Editing a nanobody against a bacterial RidA family protein

The target was a RidA family protein from bacteria: MSTIRHVHQIPGYPAPHSPYSHAVVANGFVFVSGQIPVRPGGGPTEVVGATMQEQTRQCLRNVQAILEAAGSSLDRVVKVTVLLARPELYREMNEAYAEFFPGPKPARAMARFGADIPGVQVAIEAVALAG

The starting nanobody, numbered sequentially along its chain, was: QVQLVESGGGSAQPGGSLRLSCAVSGSIDGLISLGWFRQAPGKQRELVARISARDGSTNYADSVKGRFTISRDNGWNTVYLQSNSLKPEDSAVYYCNVLLDNNSKFGLPEYWGQGTQVTVSS

Co-folded model of the target and the binder:
Amino acid sequence: MSTIRHVHQIPGYPAPHSPYSHAVVANGFVFVSGQIPVRPGGGPTEVVGATMQEQTRQCLRNVQAILEAAGSSLDRVVKVTVLLARPELYREMNEAYAEFFPGPKPARAMARFGADIPGVQVAIEAVALAG
Amino acid sequence: QVQLVESGGGSAQPGGSLRLSCAVSGSIDGLISLGWFRQAPGKQRELVARISARDGSTNYADSVKGRFTISRDNGWNTVYLQSNSLKPEDSAVYYCNVLLDNNSKFGLPEYWGQGTQVTVSS
């Protein structure tokens, strides 16, 4: 029987107020909700960094923390979706992104951000192999 | 095509220093950044330092902040890593990295050198 595990307890990450989980583990995969660039343990509107590079780094640090709490890691990521509110800054996003995937690269999609969140230039979601 | 050749690796005592160099040849049109990564046995390759050609900003791994300095020559033909206060944990193969923009929104040409070994005695 396949089971679905919802990840709610992550050190420094309060449970979401909105209708989503930080991550879901099912069928050998971890599905990480889109991460905006806020600090772990900070308020939900506290955006880290003024530049696309700084915000991309924070998004990926958040993805990494959630993956580790779910028993996974960045080197087990198979798919990334990068959501850009500032698509003209894709080079700056790539500069920071490349720092986190120095080995074989996961599959990747890029899309324009569907929601306007003040101050947020980028969000990142990921799928990784569990455990 | 871009080619990268690292040099300056070798052995050091704890607390010592090494200066790594990376010669960059070929066309660097569209240069985004130059960087150094490292890989110890049994570990994943990790960022050490990166310098942006777009705004000159630098980023360092927490483990090397205050001890290592990335720099480059005026023409972006050589990138350096001044590695001070070396620790046994810094022992690794160090790789030079170039990131270019190839005018494709999804393209991200990335080039790596062959690596240079740094060994800090315990």
């Amino acid at each position: 029987m396949s089971t679905i595990r919802h990840v709610h307890q992550i050190p420094g990450y309060p449970a979401p107020h909105s209708p989503y989980s930080h991550a879901v583990v099912a069928n050998g995969f971890v599905f990480v909700s889109g991460q905006i660039p806020v600090r772990p343990g900070g308020g939900p509107t506290e955006v880290v960094g003024a530049t696309m590079q700084e915000q991309t780094r924070q998004c990926l640090r958040n993805v990494q923390a959630i993956l580790e709490a779910a028993g996974s890691s960045l080197d087990r990521v198979v798919k990334v979706t990068v959501l850009l509110a500032r698509p003209e800054l894709y080079r700056e996003m790539n500069e920071a992104y490349a720092e986190f995937f120095p080995g074989p690269k996961p599959a990747r999609a890029m899309a324009r951000f569907g929601a306007d969140i003040p101050g947020v230039q980028v969000a990142i979601e990921a799928v990784a192999l569990a455990g | 095509q871009v080619q990268l050749v690292e040099s300056g690796g070798g052995s050091a005592q704890p607390g010592g220093s090494l200066r790594l160099s990376c010669a960059v040849s070929g066309s660097i049109d569209g240069l985004i950044s130059l960087g150094w990564f490292r890989q110890a046995p049994g570990k994943q390759r990790e960022l050490v330092a990166r310098i942006s050609a777009r705004d000159g900003s630098t980023n360092y791994a927490d483990s090397v902040k205050g001890r290592f300095t990335i720099s480059r020559d005026n023409g972006w033909n050589t990138v350096y890593l001044q590695s001070n206060s070396l620790k046994p944990e810094d022992s690794a193969v160090y790789y030079c990295n170039v990131l270019l923009d190839n005018n494709s929104k999804f393209g991200l040409p990335e080039y790596w050198g062959q690596g240079t070994q740094v060994t800090v005695s315990s």

All structures and binding changes here were predicted by computer, and none was measured.

The first mutant, I32V, shortened the binder's Ile32 in CDR1, which lay against target Arg91 and Glu95. The variant was predicted to bind less strongly than the starting design, which remained the current lead. It could not be placed reliably on the target, so the lost methyl group may have supplied useful packing.

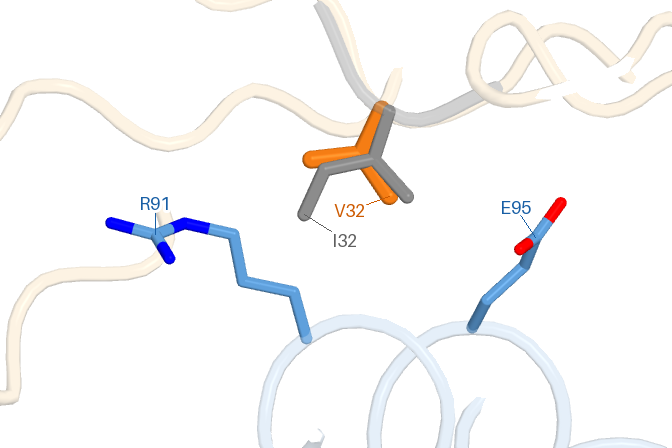
I32V is overlaid on the earlier pose, with the old side chain gray, the new one orange, and target Arg91 and Glu95 blue. The close-ups each come from a single predicted structure, whose polar contacts are dashed; the description keeps to bonds found in a majority of the models.

L108M changed the binder's Leu108 in CDR3, which rested on target Asn94. There was reason to expect neither stronger nor weaker binding, and the edit was not kept. Methionine met the same asparagine, apparently serving as an equivalent nonpolar side chain.

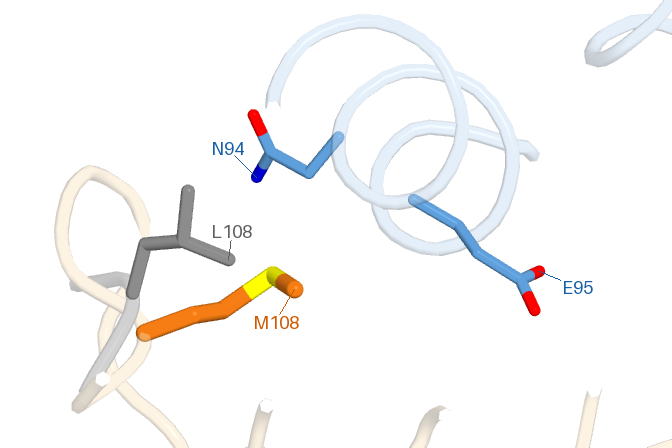
L108M is shown with target Asn94 and Glu95.

L108R put a positive charge at that same contact with target Asn94. In this mutant, predicted binding was greatly diminished. No dependable pose emerged, perhaps because a long, charged side chain was costly to accommodate where leucine and methionine had fitted.

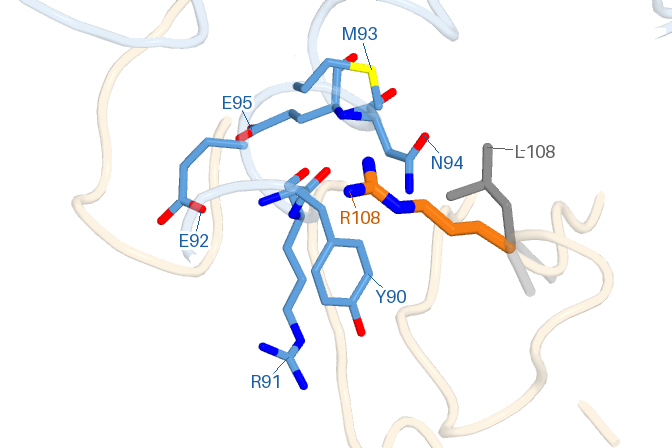
L108R is overlaid on the earlier pose beside target residues Tyr90 through Glu95.

I51L, R54L and D55L came together in CDR2. The binder's Ile51 and Asp55 only grazed target Glu95 and Gln53, respectively, while its Arg54 lay against target Arg91, a like charge, and formed a salt bridge with Glu92. When introduced, the edits had little effect on modelled binding and were dropped. Leu51 made no consistent contact, Leu54 covered target Arg91 and Glu92, and Leu55 reached Thr51 and Gln53. Added packing and relief from repulsion may have offset the lost salt bridge.

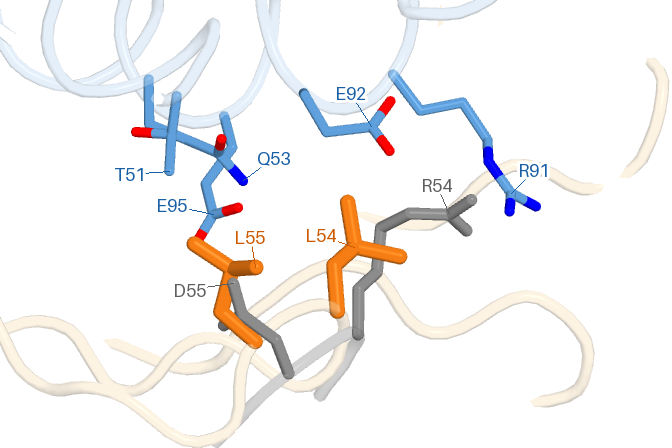
R54L and D55L are shown with target Thr51, Gln53, Arg91, Glu92 and Glu95.

D55N alone removed the charge from the binder's Asp55, at the fringe of target Gln53. In the prediction, it looked like neither a better nor a worse binder than the current lead, which stayed in place. Asn55 touched Gln53 just as lightly, suggesting that this charge mattered little.

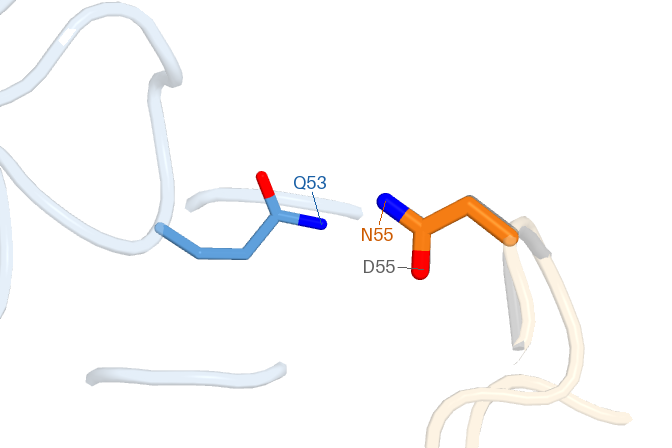
D55N is shown beside target Gln53.

K105P replaced the binder's Lys105 in CDR3, which leaned on target Tyr90. The edit was computed to be highly unfavorable for binding, and the nanobody's placement became uncertain. Proline restricts the backbone and lacks lysine's reach, so it may have distorted the loop as well as removing a contact.

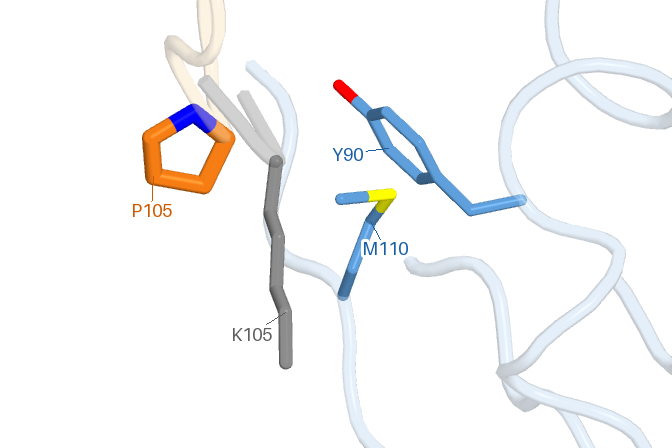
K105P is shown with target Tyr90 and Met110.

The next mutant combined R54S, D55N and F106Y. The binder's Arg54 sat against target Arg91 and Glu92, its Asp55 skimmed Gln53, and its Phe106 in CDR3 rested on Met110. The variant was predicted to bind more strongly and became the current lead. Its new contacts were all faint: Ser54 with target Gln53 and Glu95, Asn55 with Gln53, and Tyr106 with Arg108. Removing a positive charge near target Arg91 may have helped, although the mutant containing R54L had done that without a net gain. D55N alone had been neutral, but the contributions of the other two edits could not be separated.

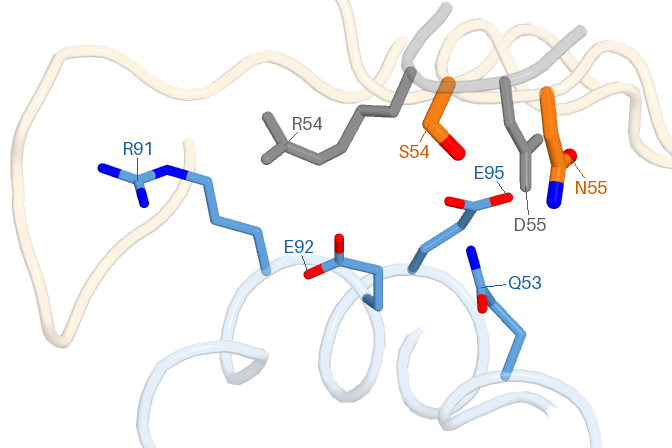
R54S and D55N are shown with target Gln53, Arg91, Glu92 and Glu95.

P109L altered the binder's Pro109, a CDR3 residue with no lasting target contact. There was reason to expect stronger binding, and the edit was carried forward. Leu109 also stayed clear of the target, but the binder's Arg50 now lay against target Glu95. The effect was presumably indirect, perhaps through a freer loop backbone.

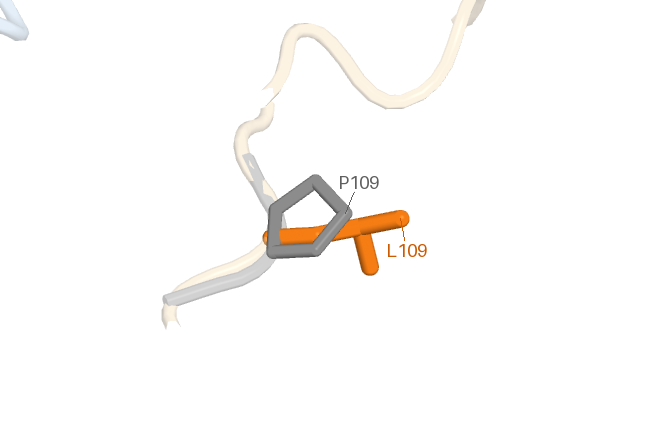
P109L is shown with no target residue near enough to draw.

E110N neutralized the binder's Glu110 in CDR3, which formed a salt bridge with target Lys105. Predicted binding was sharply diminished in this mutant, and no reliable complex was found. Asparagine is shorter and uncharged, so losing the ion pair was the likely cause.

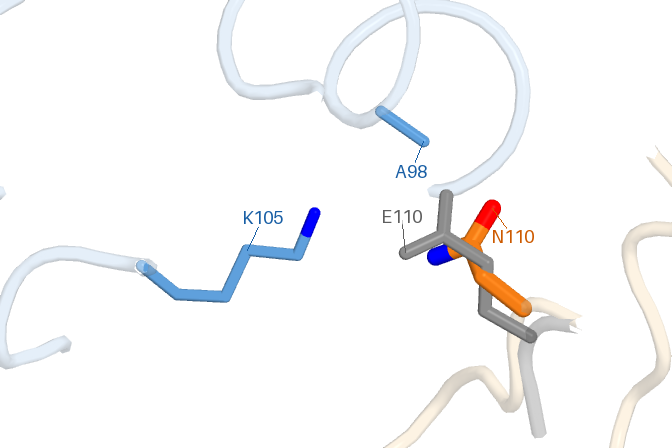
E110N is overlaid on the earlier pose with target Ala98 and Lys105.

G107A added a methyl group to the binder's Gly107, which brushed target Tyr90 and Asn94. When introduced into the current lead, it impaired modelled binding and was set aside. Ala107 held no steady contact. Glycine may have allowed a turn or close approach that alanine could not.

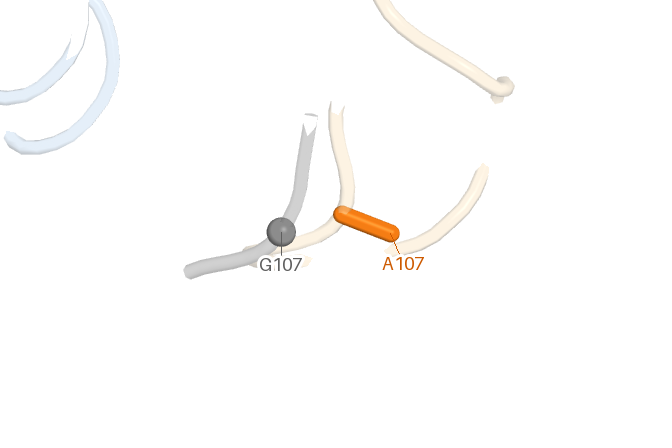
G107A is shown with no target residue within drawing range.

L108V placed a smaller, branched side chain where the binder's Leu108 met target Asn94. In the prediction it looked like a better binder than the current lead, which it replaced. Val108 kept that contact, while the binder's Arg50 gained a hydrogen bond to the backbone of target Glu95 and its Tyr106 gained packing against target Leu84 and Pro87. With methionine neutral and arginine very costly on the starting design, a compact nonpolar residue here seemed to let the surrounding surfaces settle together.

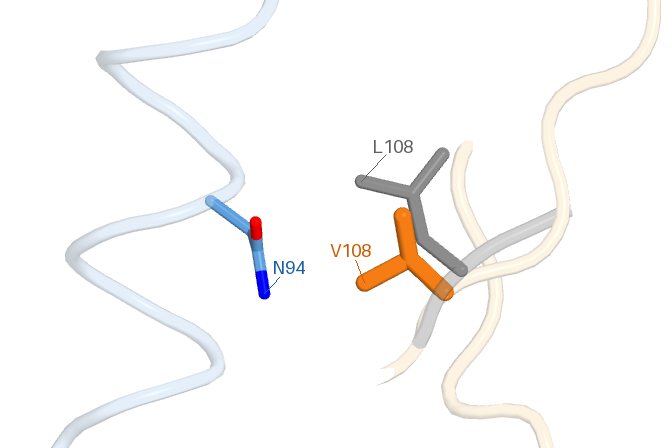
L108V is shown beside target Asn94.

D101I replaced the binder's Asp101 in CDR3, which lay against target Tyr90 and Arg91, hydrogen bonding to the first and forming a salt bridge with the second. The edit was predicted to be strongly unfavorable for binding and left no trustworthy pose. Isoleucine can make neither polar interaction, which probably explained the loss.

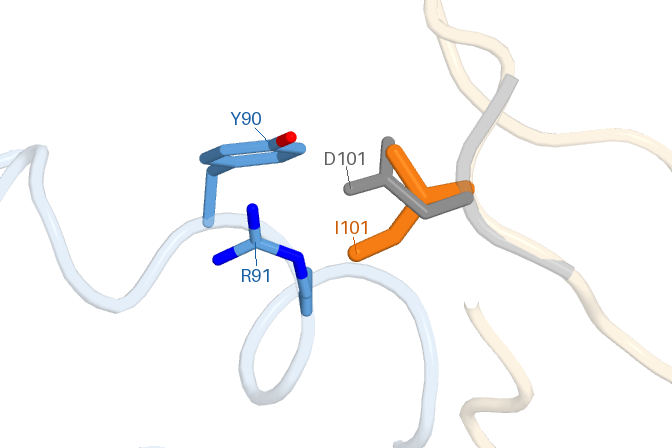
D101I is overlaid on the earlier pose with target Tyr90 and Arg91.

R50I changed the binder's Arg50 in CDR2, which spanned target Glu95 and Glu99, bonding to the backbone of the former and pairing with the charge of the latter. The variant was expected to bind less strongly and was not kept. Ile50 retained only packing against Glu99, and the binder's Tyr106 lost touch with target Pro87. Nonpolar contact seemed a poor substitute for a positive charge on this acidic stretch of helix.

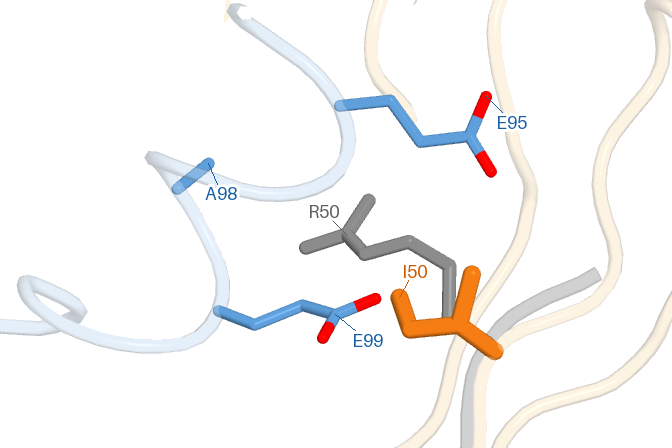
R50I is shown with target Glu95, Ala98 and Glu99.

S33Y, N59F and Y106D altered all three CDRs. The binder's Ser33 touched target Glu95, and its Asn59 lay on Arg57 and hydrogen bonded to Glu99. Its Tyr106 nestled among target Leu84, Pro87, Tyr90 and Met110, with backbone hydrogen bonds to Asn94 and Arg108. There was reason to expect much weaker binding, and the mutant had no well-defined placement. Aromatic rings may have crowded the polar sites, or aspartate may have suited the largely nonpolar patch poorly, but no one edit could be blamed.

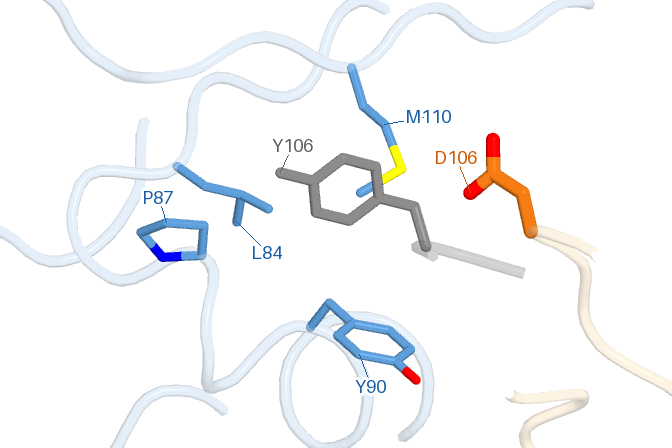
Y106D is overlaid on the earlier pose with target Leu84, Pro87, Tyr90 and Met110.

Another mutant joined S33H, S54D and N59D. The binder's Ser33 met target Glu95, its Ser54 hydrogen bonded to Gln53 and touched Glu92, and its Asn59 contacted Arg57 and Glu99. Computed binding was severely diminished, with no reliable pose to inspect. Two new negative charges near target glutamates plausibly caused repulsion, though histidine's bulk could also have contributed.

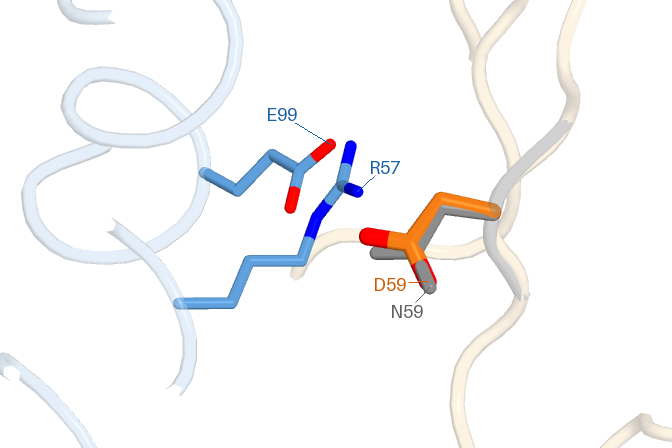
N59D is overlaid on the earlier pose with target Arg57 and Glu99.

S52F, N59D and L99M were tried together. The binder's Ser52 and Asn59 hydrogen bonded to target Glu95 and Glu99, respectively, and its Leu99 in CDR3 rested on Ala98. When introduced, the edits greatly impaired predicted binding, and new contacts could not be assigned. Phenylalanine removed a hydroxyl and added bulk, while aspartate put an acid beside an acid. Either might have hurt, and methionine's part was unresolved.

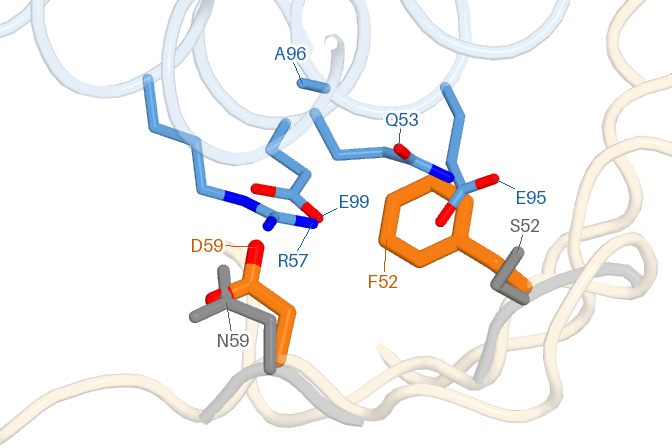
S52F and N59D are overlaid on the earlier pose with target Gln53, Arg57, Glu95, Ala96 and Glu99.

N59G, L99E and E110R changed the binder's Asn59, next to target Arg57 and Glu99, its Leu99, against Ala98, and its Glu110, paired with target Lys105. The combination was modelled as very unfavorable for binding and gave no convincing pose. Reversing the charge opposite Lys105 was a plausible cause, given the E110N result, but glycine's missing side chain and a new acid near the acidic helix could also have mattered.

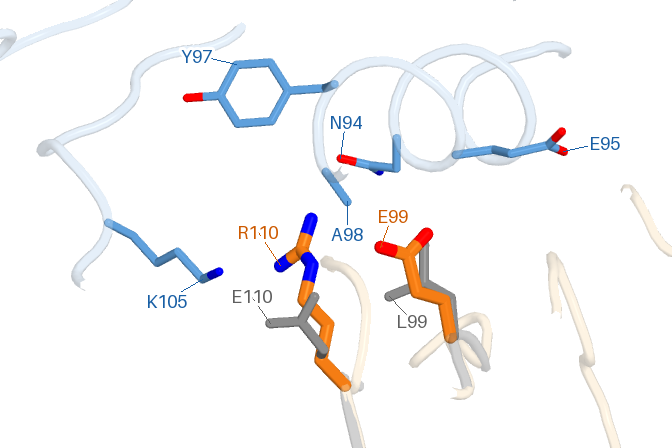
E110R and L99E are overlaid on the earlier pose with target Asn94, Glu95, Tyr97, Ala98 and Lys105.

The best design overall carried R54S, D55N, F106Y, L108V and P109L. It had a confidently modelled interface and was predicted to bind far better than the start. Its sequence was: QVQLVESGGGSAQPGGSLRLSCAVSGSIDGLISLGWFRQAPGKQRELVARISASNGSTNYADSVKGRFTISRDNGWNTVYLQSNSLKPEDSAVYYCNVLLDNNSKYGVLEYWGQGTQVTVSS

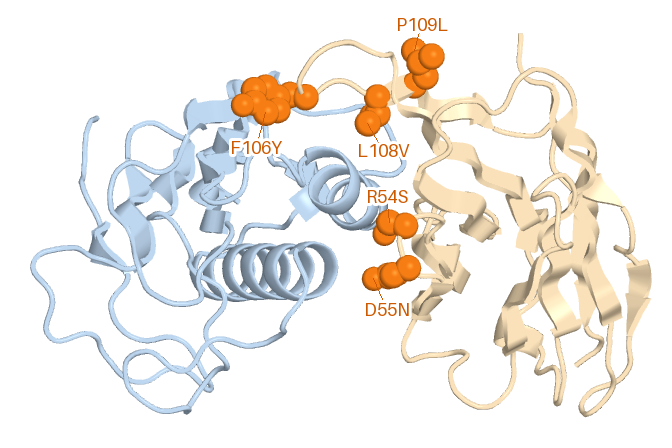
The final complex is shown with the target pale blue, the binder pale orange, and side chains that differ from the start as orange spheres.

Taken together, the predictions favored a binder that matched the charges in and around the target's helical face: binder Asp101 with target Arg91, binder Glu110 with target Lys105, and binder Arg50 with target Glu99. An uncharged replacement at any one of these lowered predicted binding. Small or neutral polar residues were favored at binder positions 33, 52, 54 and 59, facing target Glu92, Glu95 and Glu99, although that evidence came only from combined edits. The binder's framework also contacted the target, though it was never varied: Phe37, Arg45, Leu47 and Trp112 lay around target Glu99 and Pro102, and Gln44 bonded to Asp75.

For packing, the predictions favored the binder's Ile32 over valine, a compact valine at 108 against target Asn94 and, less certainly, an aromatic ring at 106 on the patch around target Met110. CDR3 fared best with glycine at 107 and without proline at 105 or 109. The changes to avoid, as modelled, were breaking those three salt bridges, placing arginine at 108, and probably adding bulky rings or acids opposite the target's glutamates.